# Mutating a minibinder against an HTH merR-type domain

The target is an HTH merR-type domain-containing protein from Streptosporangiales.

Target sequence: MNLPMDDEHAALFTVGQVADMLEVQQAFLRRIDGQRVVSPQRSAGGQRRYSRHEIGRIQQVVAMMDEGMTLPAIRRIFELQHELALLTRERDELARLLAAARREDSEEE

Starting binder: SELTPEQKKDLNEIFEEVKKVAREELAGVSERRKRRLIIFKYISVAFQKFIKKYPGTEEAVNAFYGPEMAALQ

Structure prediction before any mutation:
Amino acid sequence: MNLPMDDEHAALFTVGQVADMLEVQQAFLRRIDGQRVVSPQRSAGGQRRYSRHEIGRIQQVVAMMDEGMTLPAIRRIFELQHELALLTRERDELARLLAAARREDSEEE
Amino acid sequence: SELTPEQKKDLNEIFEEVKKVAREELAGVSERRKRRLIIFKYISVAFQKFIKKYPGTEEAVNAFYGPEMAALQ
């Protein structure tokens, strides 16, 4: 793998391109944006542009709906996943600070 | 807003390089949804490589999405 220049968050793909490739309706993509389940960035002209990261999320939404989940439930799961990630990062940061403080104490005679 | 003939040639060369790597990663992947994510990754790589060389071509390069996706299907 020698393709180092990819940013998965770069918003490149139009609503039509995503709908075509994922075999979903454009109306579906607009609906999940409107319900804040997957909300893409907008181009300078106001058109929805999706990143690879967001496309992966859309596939997750499709799979979860295939299992019988509602869009509000999926949104809540995504919100909780995001909140958990933030708390985990904060926990790890505090752990690093605690470890540093312990080294300072042990260096004192 | 149209790509020059030289830019089209460069884009084709980038896609030929990217498609070779894409086919290697797609080998052995049978799940349709996983294959689509891989394909989007490589199209994204090609577009970003081209746009870095030719800033401001984002809309023009999008016209090449359809043909290149068909080639990887």
């Amino acid at each position: 793998m020698n393709l180092p220049m990819d940013d998965e968050h770069a918003a490149l793909f139009t609503v039509g391109q995503v709908a075509d490739m994922l075999e979903v309706q454009q109306a579906f993509l607009r609906r999940i944006d409107g319900q804040r389940v997957v909300s893409p960035q907008r181009s300078a002209g106001g058109q929805r542009r999706y990143s690879r990261h967001e496309i992966g999320r859309i596939q997750q939404v499709v799979a979860m709906m295939d299992e019988g989940m509602t869009l509000p439930a999926i949104r809540r799961i995504f919100e909780l996943q995001h909140e958990l990630a933030l708390l985990t990062r904060e926990r790890d940061e505090l752990a690093r600070l605690l470890a540093a403080a312990r080294r300072e104490d042990s260096e004192e005679e | 807003s149209e790509l020059t003939p030289e830019q089209k040639k460069d884009l084709n060369e980038i896609f030929e390089e990217v498609k070779k790597v894409a086919r290697e990663e797609l080998a052995g992947v049978s799940e349709r949804r996983k294959r689509r994510l891989i394909i989007f990754k490589y199209i994204s790589v090609a577009f970003q490589k081209f746009i870095k060389k030719y800033p401001g071509t984002e809309e023009a390069v999008n016209a090449f999405y359809g043909p290149e996706m068909a080639a990887l299907q």

Every structure and outcome here is a computed prediction, and no binding has been measured.

## The middle of helix 2

The first design carries L37H, I51F and Q73M, and it is predicted to bind far worse than the starting binder, which serves as the reference until a design improves on it. In the reference, L37 on binder helix 2 rests against target I55 and Q59, while I51 and the terminal Q73 only graze target L12 and M21, respectively. The mutant cannot be placed reliably on the target. A polar histidine beside the hydrophobic I55 is a plausible cause, though the other mutations may contribute.

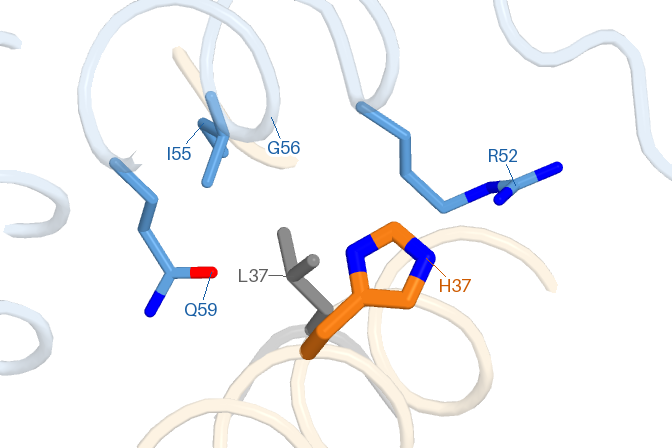
L37H overlaid on the reference pose, with the old side chain in gray, the new one in orange, and target R52, I55, G56 and Q59 in blue. Dashes in these pictures mark polar contacts in a single prediction; the description keeps to bonds found in a majority of the models.

F40N, made alone, is predicted to be strongly deleterious. Binder F40 lies against a hydrophobic patch formed by target F13, M21, L22 and I55, and with asparagine in its place no dependable complex emerges. A small polar amide probably cannot cover this surface as a phenyl ring does.

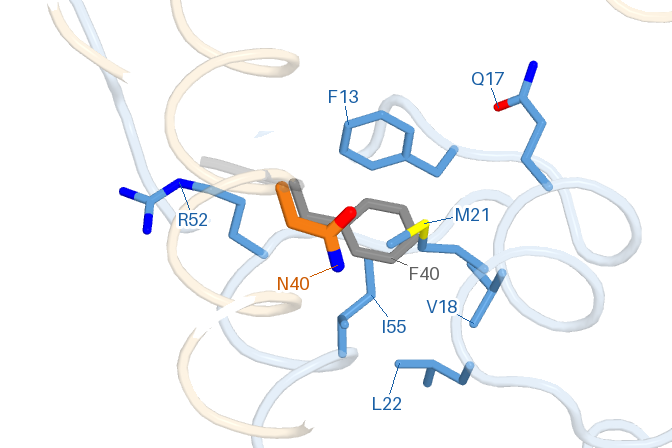
F40N overlaid on the reference pose, among target F13, M21, L22 and I55.

The next design pairs R36K with L37W, and predicted binding is improved. K36 keeps the arginine's salt bridge to target E23 and its contact with M21, while its hydrogen bond moves from the backbone of target M21 to that of D20. W37 retains the leucine's contacts with target I55 and Q59 and also reaches M21. Nearby, binder F40 gains contact with target R52, and binder S44 loses its hydrogen bond to target D6.

The broad indole may cover more of the hydrophobic surface, but the two mutations cannot be judged separately here. Both are carried forward in the new reference.

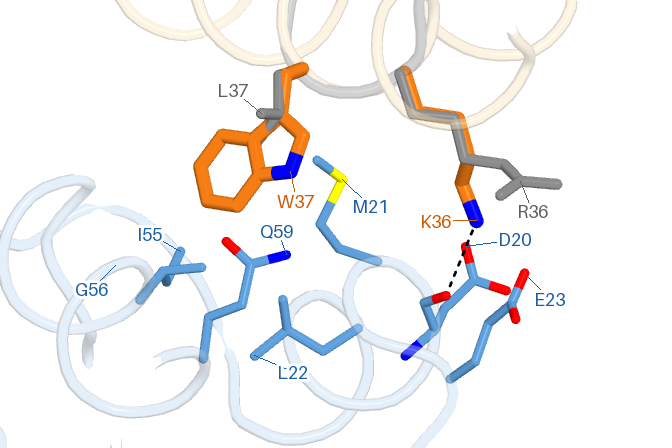
R36K and L37W near target D20, M21, E23, I55 and Q59, with the old binder overlaid on the new pose.

## Along helix 2 and across to helix 3

With Q48D and Y65F, the design is expected to be a much weaker binder. Binder Q48 hydrogen-bonds to the backbone of target D7 and lies against D7, A10 and L12, all loop residues. The shorter D48 touches only target D6, to which binder S44 regains its hydrogen bond. On helix 3, F65 keeps the tyrosine's contacts with target F13 and Q17. Suspicion therefore falls on the aspartate, which loses reach and puts a negative charge beside an acidic residue, though Y65F is not ruled out.

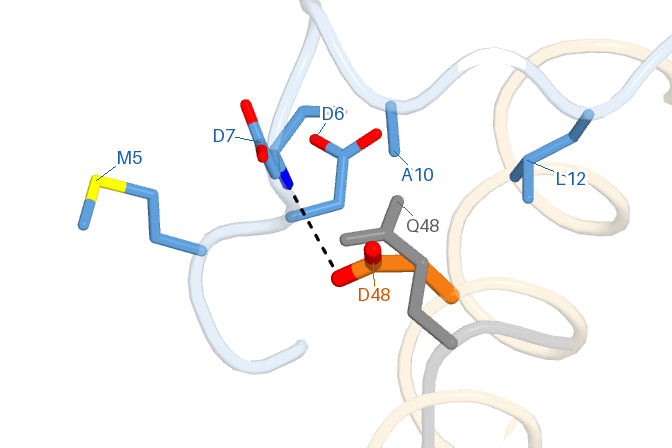
Q48D beside target D6, D7, A10 and L12.

Combining K41E, V45L and Q48N reduces predicted binding. Binder position 41 leaves target R52 for M1, hydrogen-bonding to its backbone, and L45 keeps target L3 but loses D6. N48 hydrogen-bonds to D6 in place of the glutamine's wider hold on the loop, while binder I51 settles against target L12. The new contacts apparently do not make up for the old ones, perhaps because a chain end such as M1 tends to be mobile.

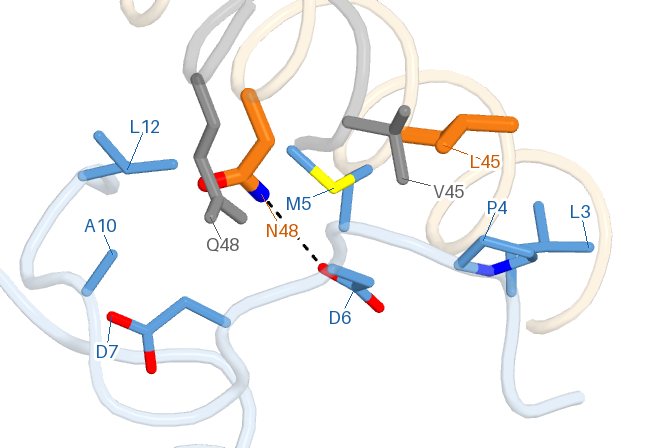
Q48N and V45L with target L3, D6, D7, A10 and L12.

A design with W37F, S44F and N62I is predicted to bind far worse. It finds no well-defined position on the target, so only the old contacts offer clues. Binder S44 sits against target F13 and R52, where a phenyl ring may not fit. Binder N62, on helix 3, hydrogen-bonds to target Q17 and the backbone of L12, which an isoleucine side chain cannot do. W37F also shrinks the ring facing target M21, I55 and Q59.

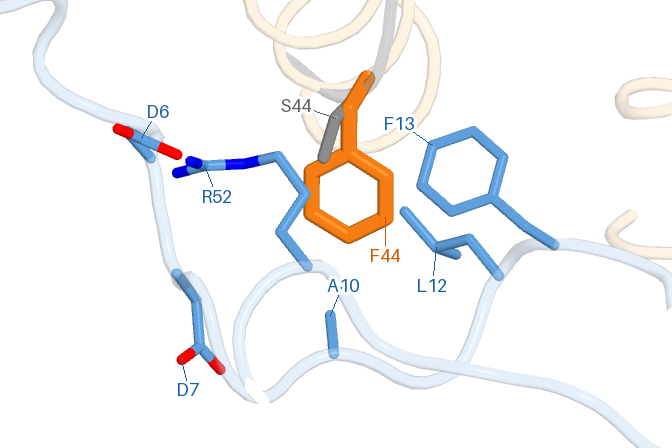
S44F overlaid on the reference pose, near target D6, L12, F13 and R52.

Together, K36L, W37N and N62L are predicted to be highly deleterious, and the bound arrangement is again uncertain. Each mutation changes the character of its site. The leucines cannot supply the salt bridge from binder K36 to target E23 or the hydrogen bonds of binder N62, while asparagine puts a polar group where tryptophan covers target M21 and I55. Any of these mismatches could matter.

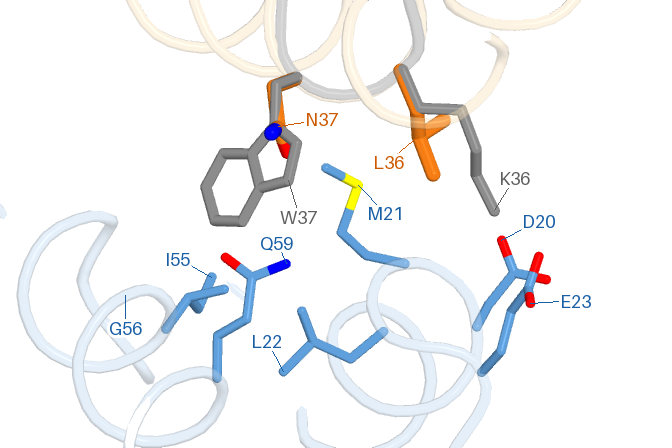
K36L and W37N overlaid on the reference pose, facing target D20, M21, E23, I55 and Q59.

For Y65H alone, predicted binding is sharply reduced. The tyrosine on binder helix 3 leans on target F13 and Q17, whereas the histidine variant yields no trustworthy complex. Histidine is aromatic too, but it is smaller and more polar, which suggests that this site needs a larger, more hydrophobic ring.

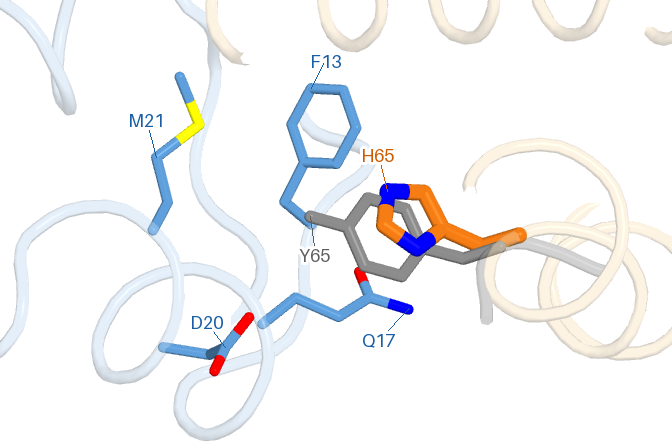
Y65H with target F13, Q17, D20 and M21.

K36R, S44G and Q48R give a design that is expected to be a far weaker binder. R36 forms a salt bridge with target D20 instead of E23 and no longer lies against M21. G44 gives up the serine's packing against target F13 and R52. R48 pairs with target D7 and hydrogen-bonds to the backbone of M5, but leaves A10 and L12. Binder Y65 also trades target F13 for a hydrogen bond to D20.

New polar contacts seem to be poor compensation for lost packing around F13, and glycine may also destabilize the helix.

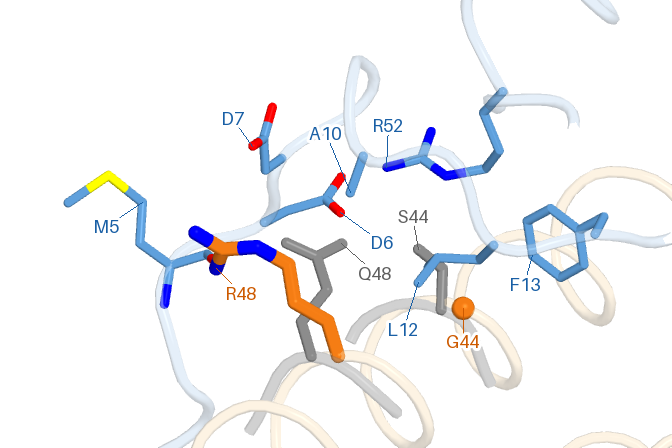
Q48R and S44G near target M5, D7, L12, F13 and R52.

The pairing of F40W with Q48D is predicted to be very deleterious, and it leaves the binder without a convincing placement. Binder F40 is surrounded by target F13, M21, R52 and I55, and tryptophan may be too bulky for that space. However, Q48D has already appeared in a much poorer design, so this result does not establish a size limit at position 40.

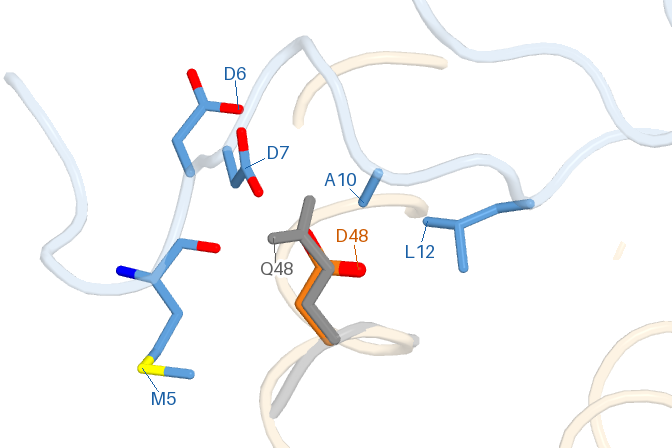
Q48D overlaid on the reference pose, beside target D6, D7, A10 and L12.

## The aromatic side chains of helix 2

With the single mutation Y42T, the binder is predicted to bind much worse. Y42 rests on target L3, near the N-terminus, and the threonine variant has no reliable bound structure. That modest contact does not readily explain so large an effect. The ring may also support the binder's own fold, or the β-branched threonine may sit poorly at this point in the helix.

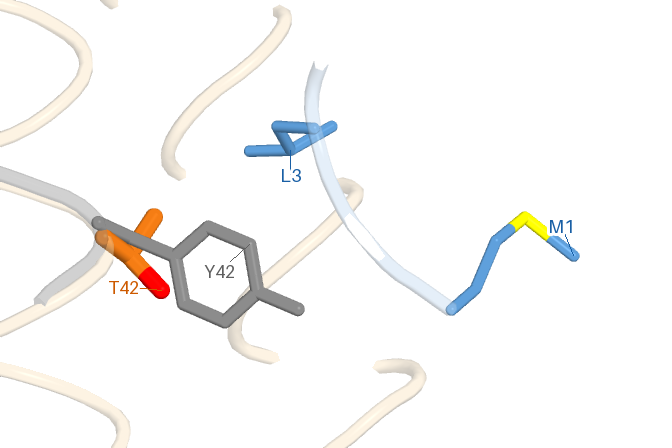
Y42T overlaid on the reference pose, with target M1 and L3.

F47Y adds only a hydroxyl group, and predicted binding is reduced. Y47 keeps the contact with target F13 and adds one with L12. On helix 3, however, binder N62 loses its hydrogen bond to the L12 backbone, and binder Y65 comes away from F13. The longer side chain seems to make its new contact at its neighbors' expense.

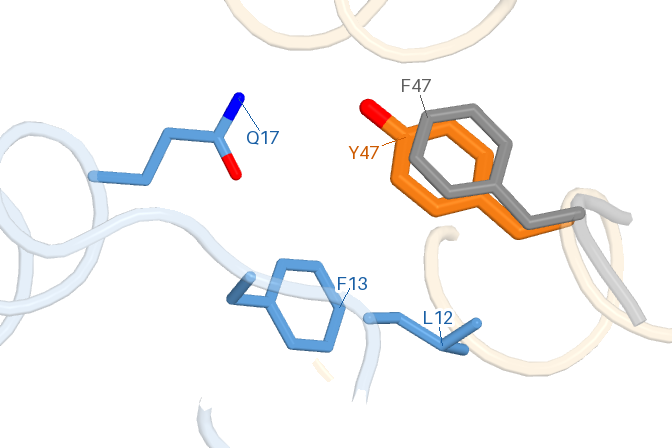
F47Y beside target L12, F13 and Q17.

On its own, W37N is predicted to be strongly deleterious. Tryptophan spans target M21, I55 and Q59, whereas asparagine reaches only M21. With no accompanying mutation to cloud the result, this supports the inference that binder position 37 needs a sizable hydrophobic side chain.

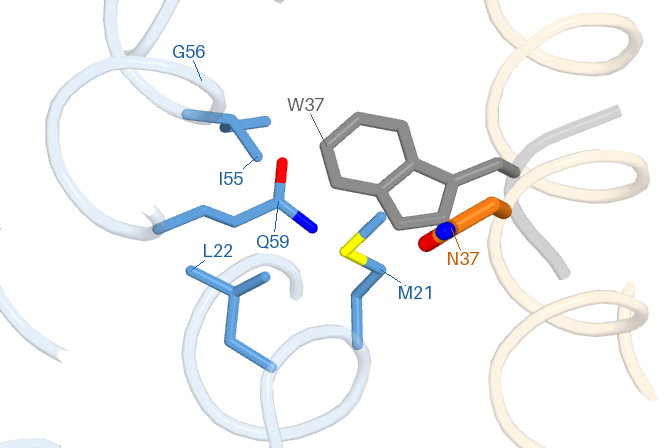
W37N facing target M21, L22, I55 and Q59.

## Around the target's N-terminal loop

The design with S44A, Q48E and I51V is expected to be a stronger binder. A44 preserves the serine's contacts with target F13 and R52. E48 stays against target D7 and forms a salt bridge with R52, giving up the glutamine's backbone hydrogen bond and its contacts with A10 and L12. Target L12 is now met by binder V51 and E58, while binder V45 loses touch with target D6.

Alanine favors helices, and glutamate may reach a positive charge that the shorter aspartate does not, but no single mutation can be given the credit. All three enter the reference.

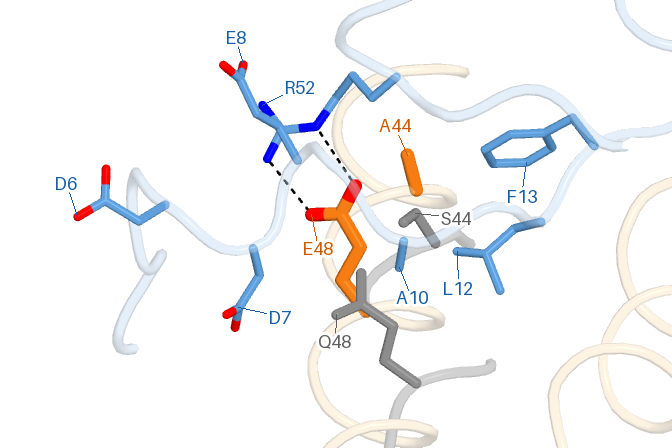
Q48E and S44A with target D6, D7, L12, F13 and R52.

When V45E is combined with Y65H, predicted binding is greatly reduced, and how the chains would meet is unclear. Binder V45 touches target L3, a hydrophobic partner that is probably ill suited to a carboxylate. Since Y65H alone is already very damaging in the earlier prediction, the cost of V45E remains unknown.

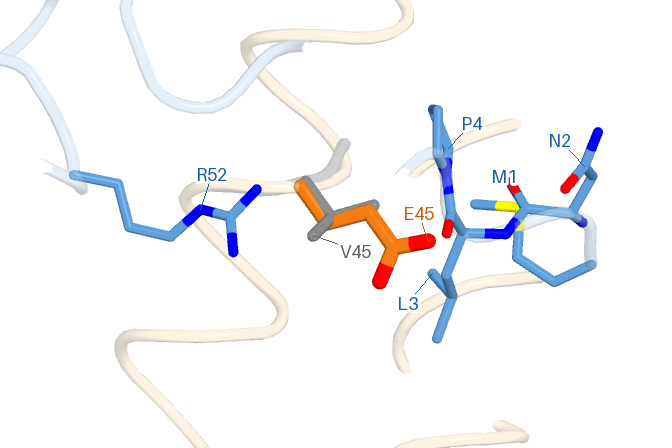
V45E overlaid on the reference pose, near target M1, L3, P4 and R52.

E17A, on binder helix 1, is predicted to be neutral. The glutamate only brushes target M1, and the alanine makes no lasting contact with the target. Binder Y42 also loses its contact with target L3 at no evident cost, a hint that Y42 matters for some other reason. The reference keeps E17.

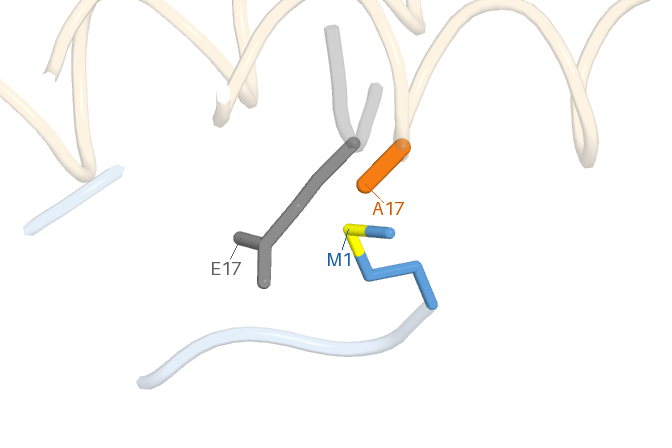
E17A next to target M1.

With F47I, the design is predicted to bind better. The phenylalanine lies against target F13, whereas isoleucine only skims L12 and F13. Elsewhere, binder K36 gains a hydrogen bond to the backbone of target M21, and binder Y42 meets target M1. Less favorably, binder A44 loses target R52, and binder E48 comes close to the like-charged target D6.

These contacts do not clearly explain the gain. Taken with F47Y, it suggests that less bulk at position 47 lets the surrounding interface settle. This design becomes the reference.

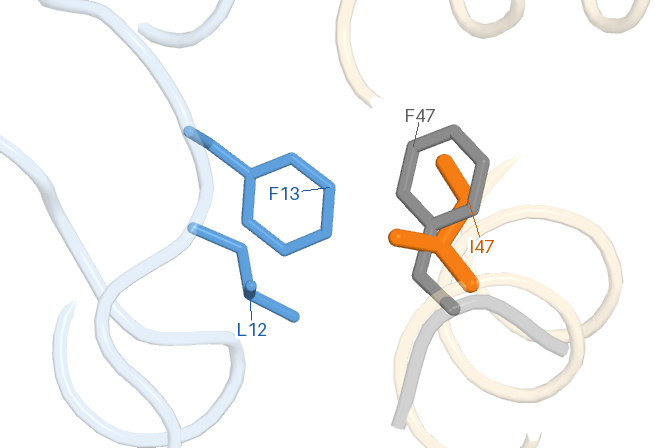
F47I beside target L12 and F13.

K52A leaves predicted binding essentially unchanged. At this position on binder helix 2, alanine touches target M5 just as lysine does, although binder V45 loses its contact with target L3. The lysine's charge and length appear to add little, and the mutation is not carried forward.

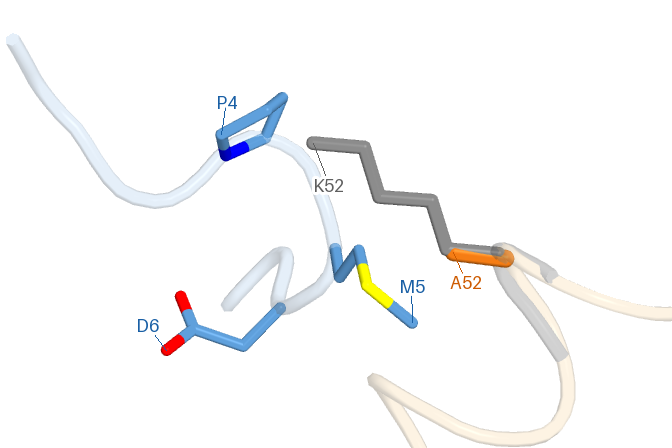
K52A with target P4, M5 and D6.

## The whole interface

The best design overall carries R36K, L37W, S44A, F47I, Q48E and I51V, and it is predicted to bind far better than the starting binder, with a confidently modelled interface.

Final binder: SELTPEQKKDLNEIFEEVKKVAREELAGVSERRKRKWIIFKYIAVAIEKFVKKYPGTEEAVNAFYGPEMAALQ

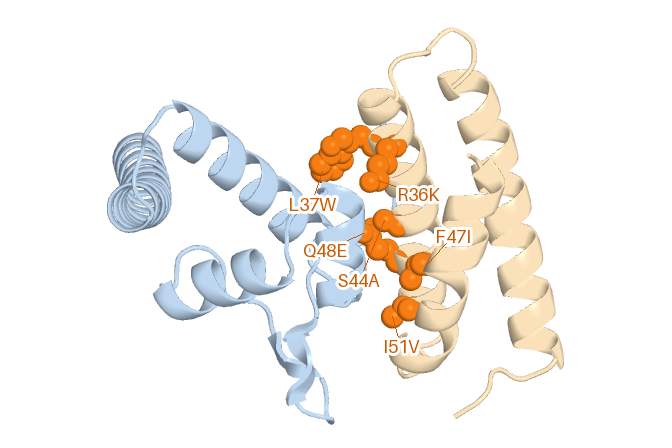
The final complex, with the target in pale blue, the binder in pale orange and the side chains that differ from the start as orange spheres.

Above all, the predictions favor hydrophobic cover for target F13, M21 and I55. In the binder, this means a large nonpolar side chain such as tryptophan at 37, phenylalanine at 40 and a ring such as tyrosine at 65. Tyrosine is also favored over threonine at 42, for less clear reasons. Close to target F13 and L12, the preferred designs use compact nonpolar residues: alanine at 44, isoleucine at 47 and valine at 51, of which only the isoleucine is tested alone.

Around this center, the favored design matches the target's polar groups. Binder R32, R33 and K36 form salt bridges with target E23, binder E48 and E59 pair with target R52 and R49, respectively, and binder N62 hydrogen-bonds to target Q17 and the L12 backbone.

The predictions argue most clearly against smaller polar residues at binder positions 37, 40, 42 and 65, and against tyrosine at 47. More tentatively, because the evidence comes from combined mutations, they disfavor glycine or phenylalanine at 44, aspartate, asparagine or arginine at 48, and nonpolar side chains at 62.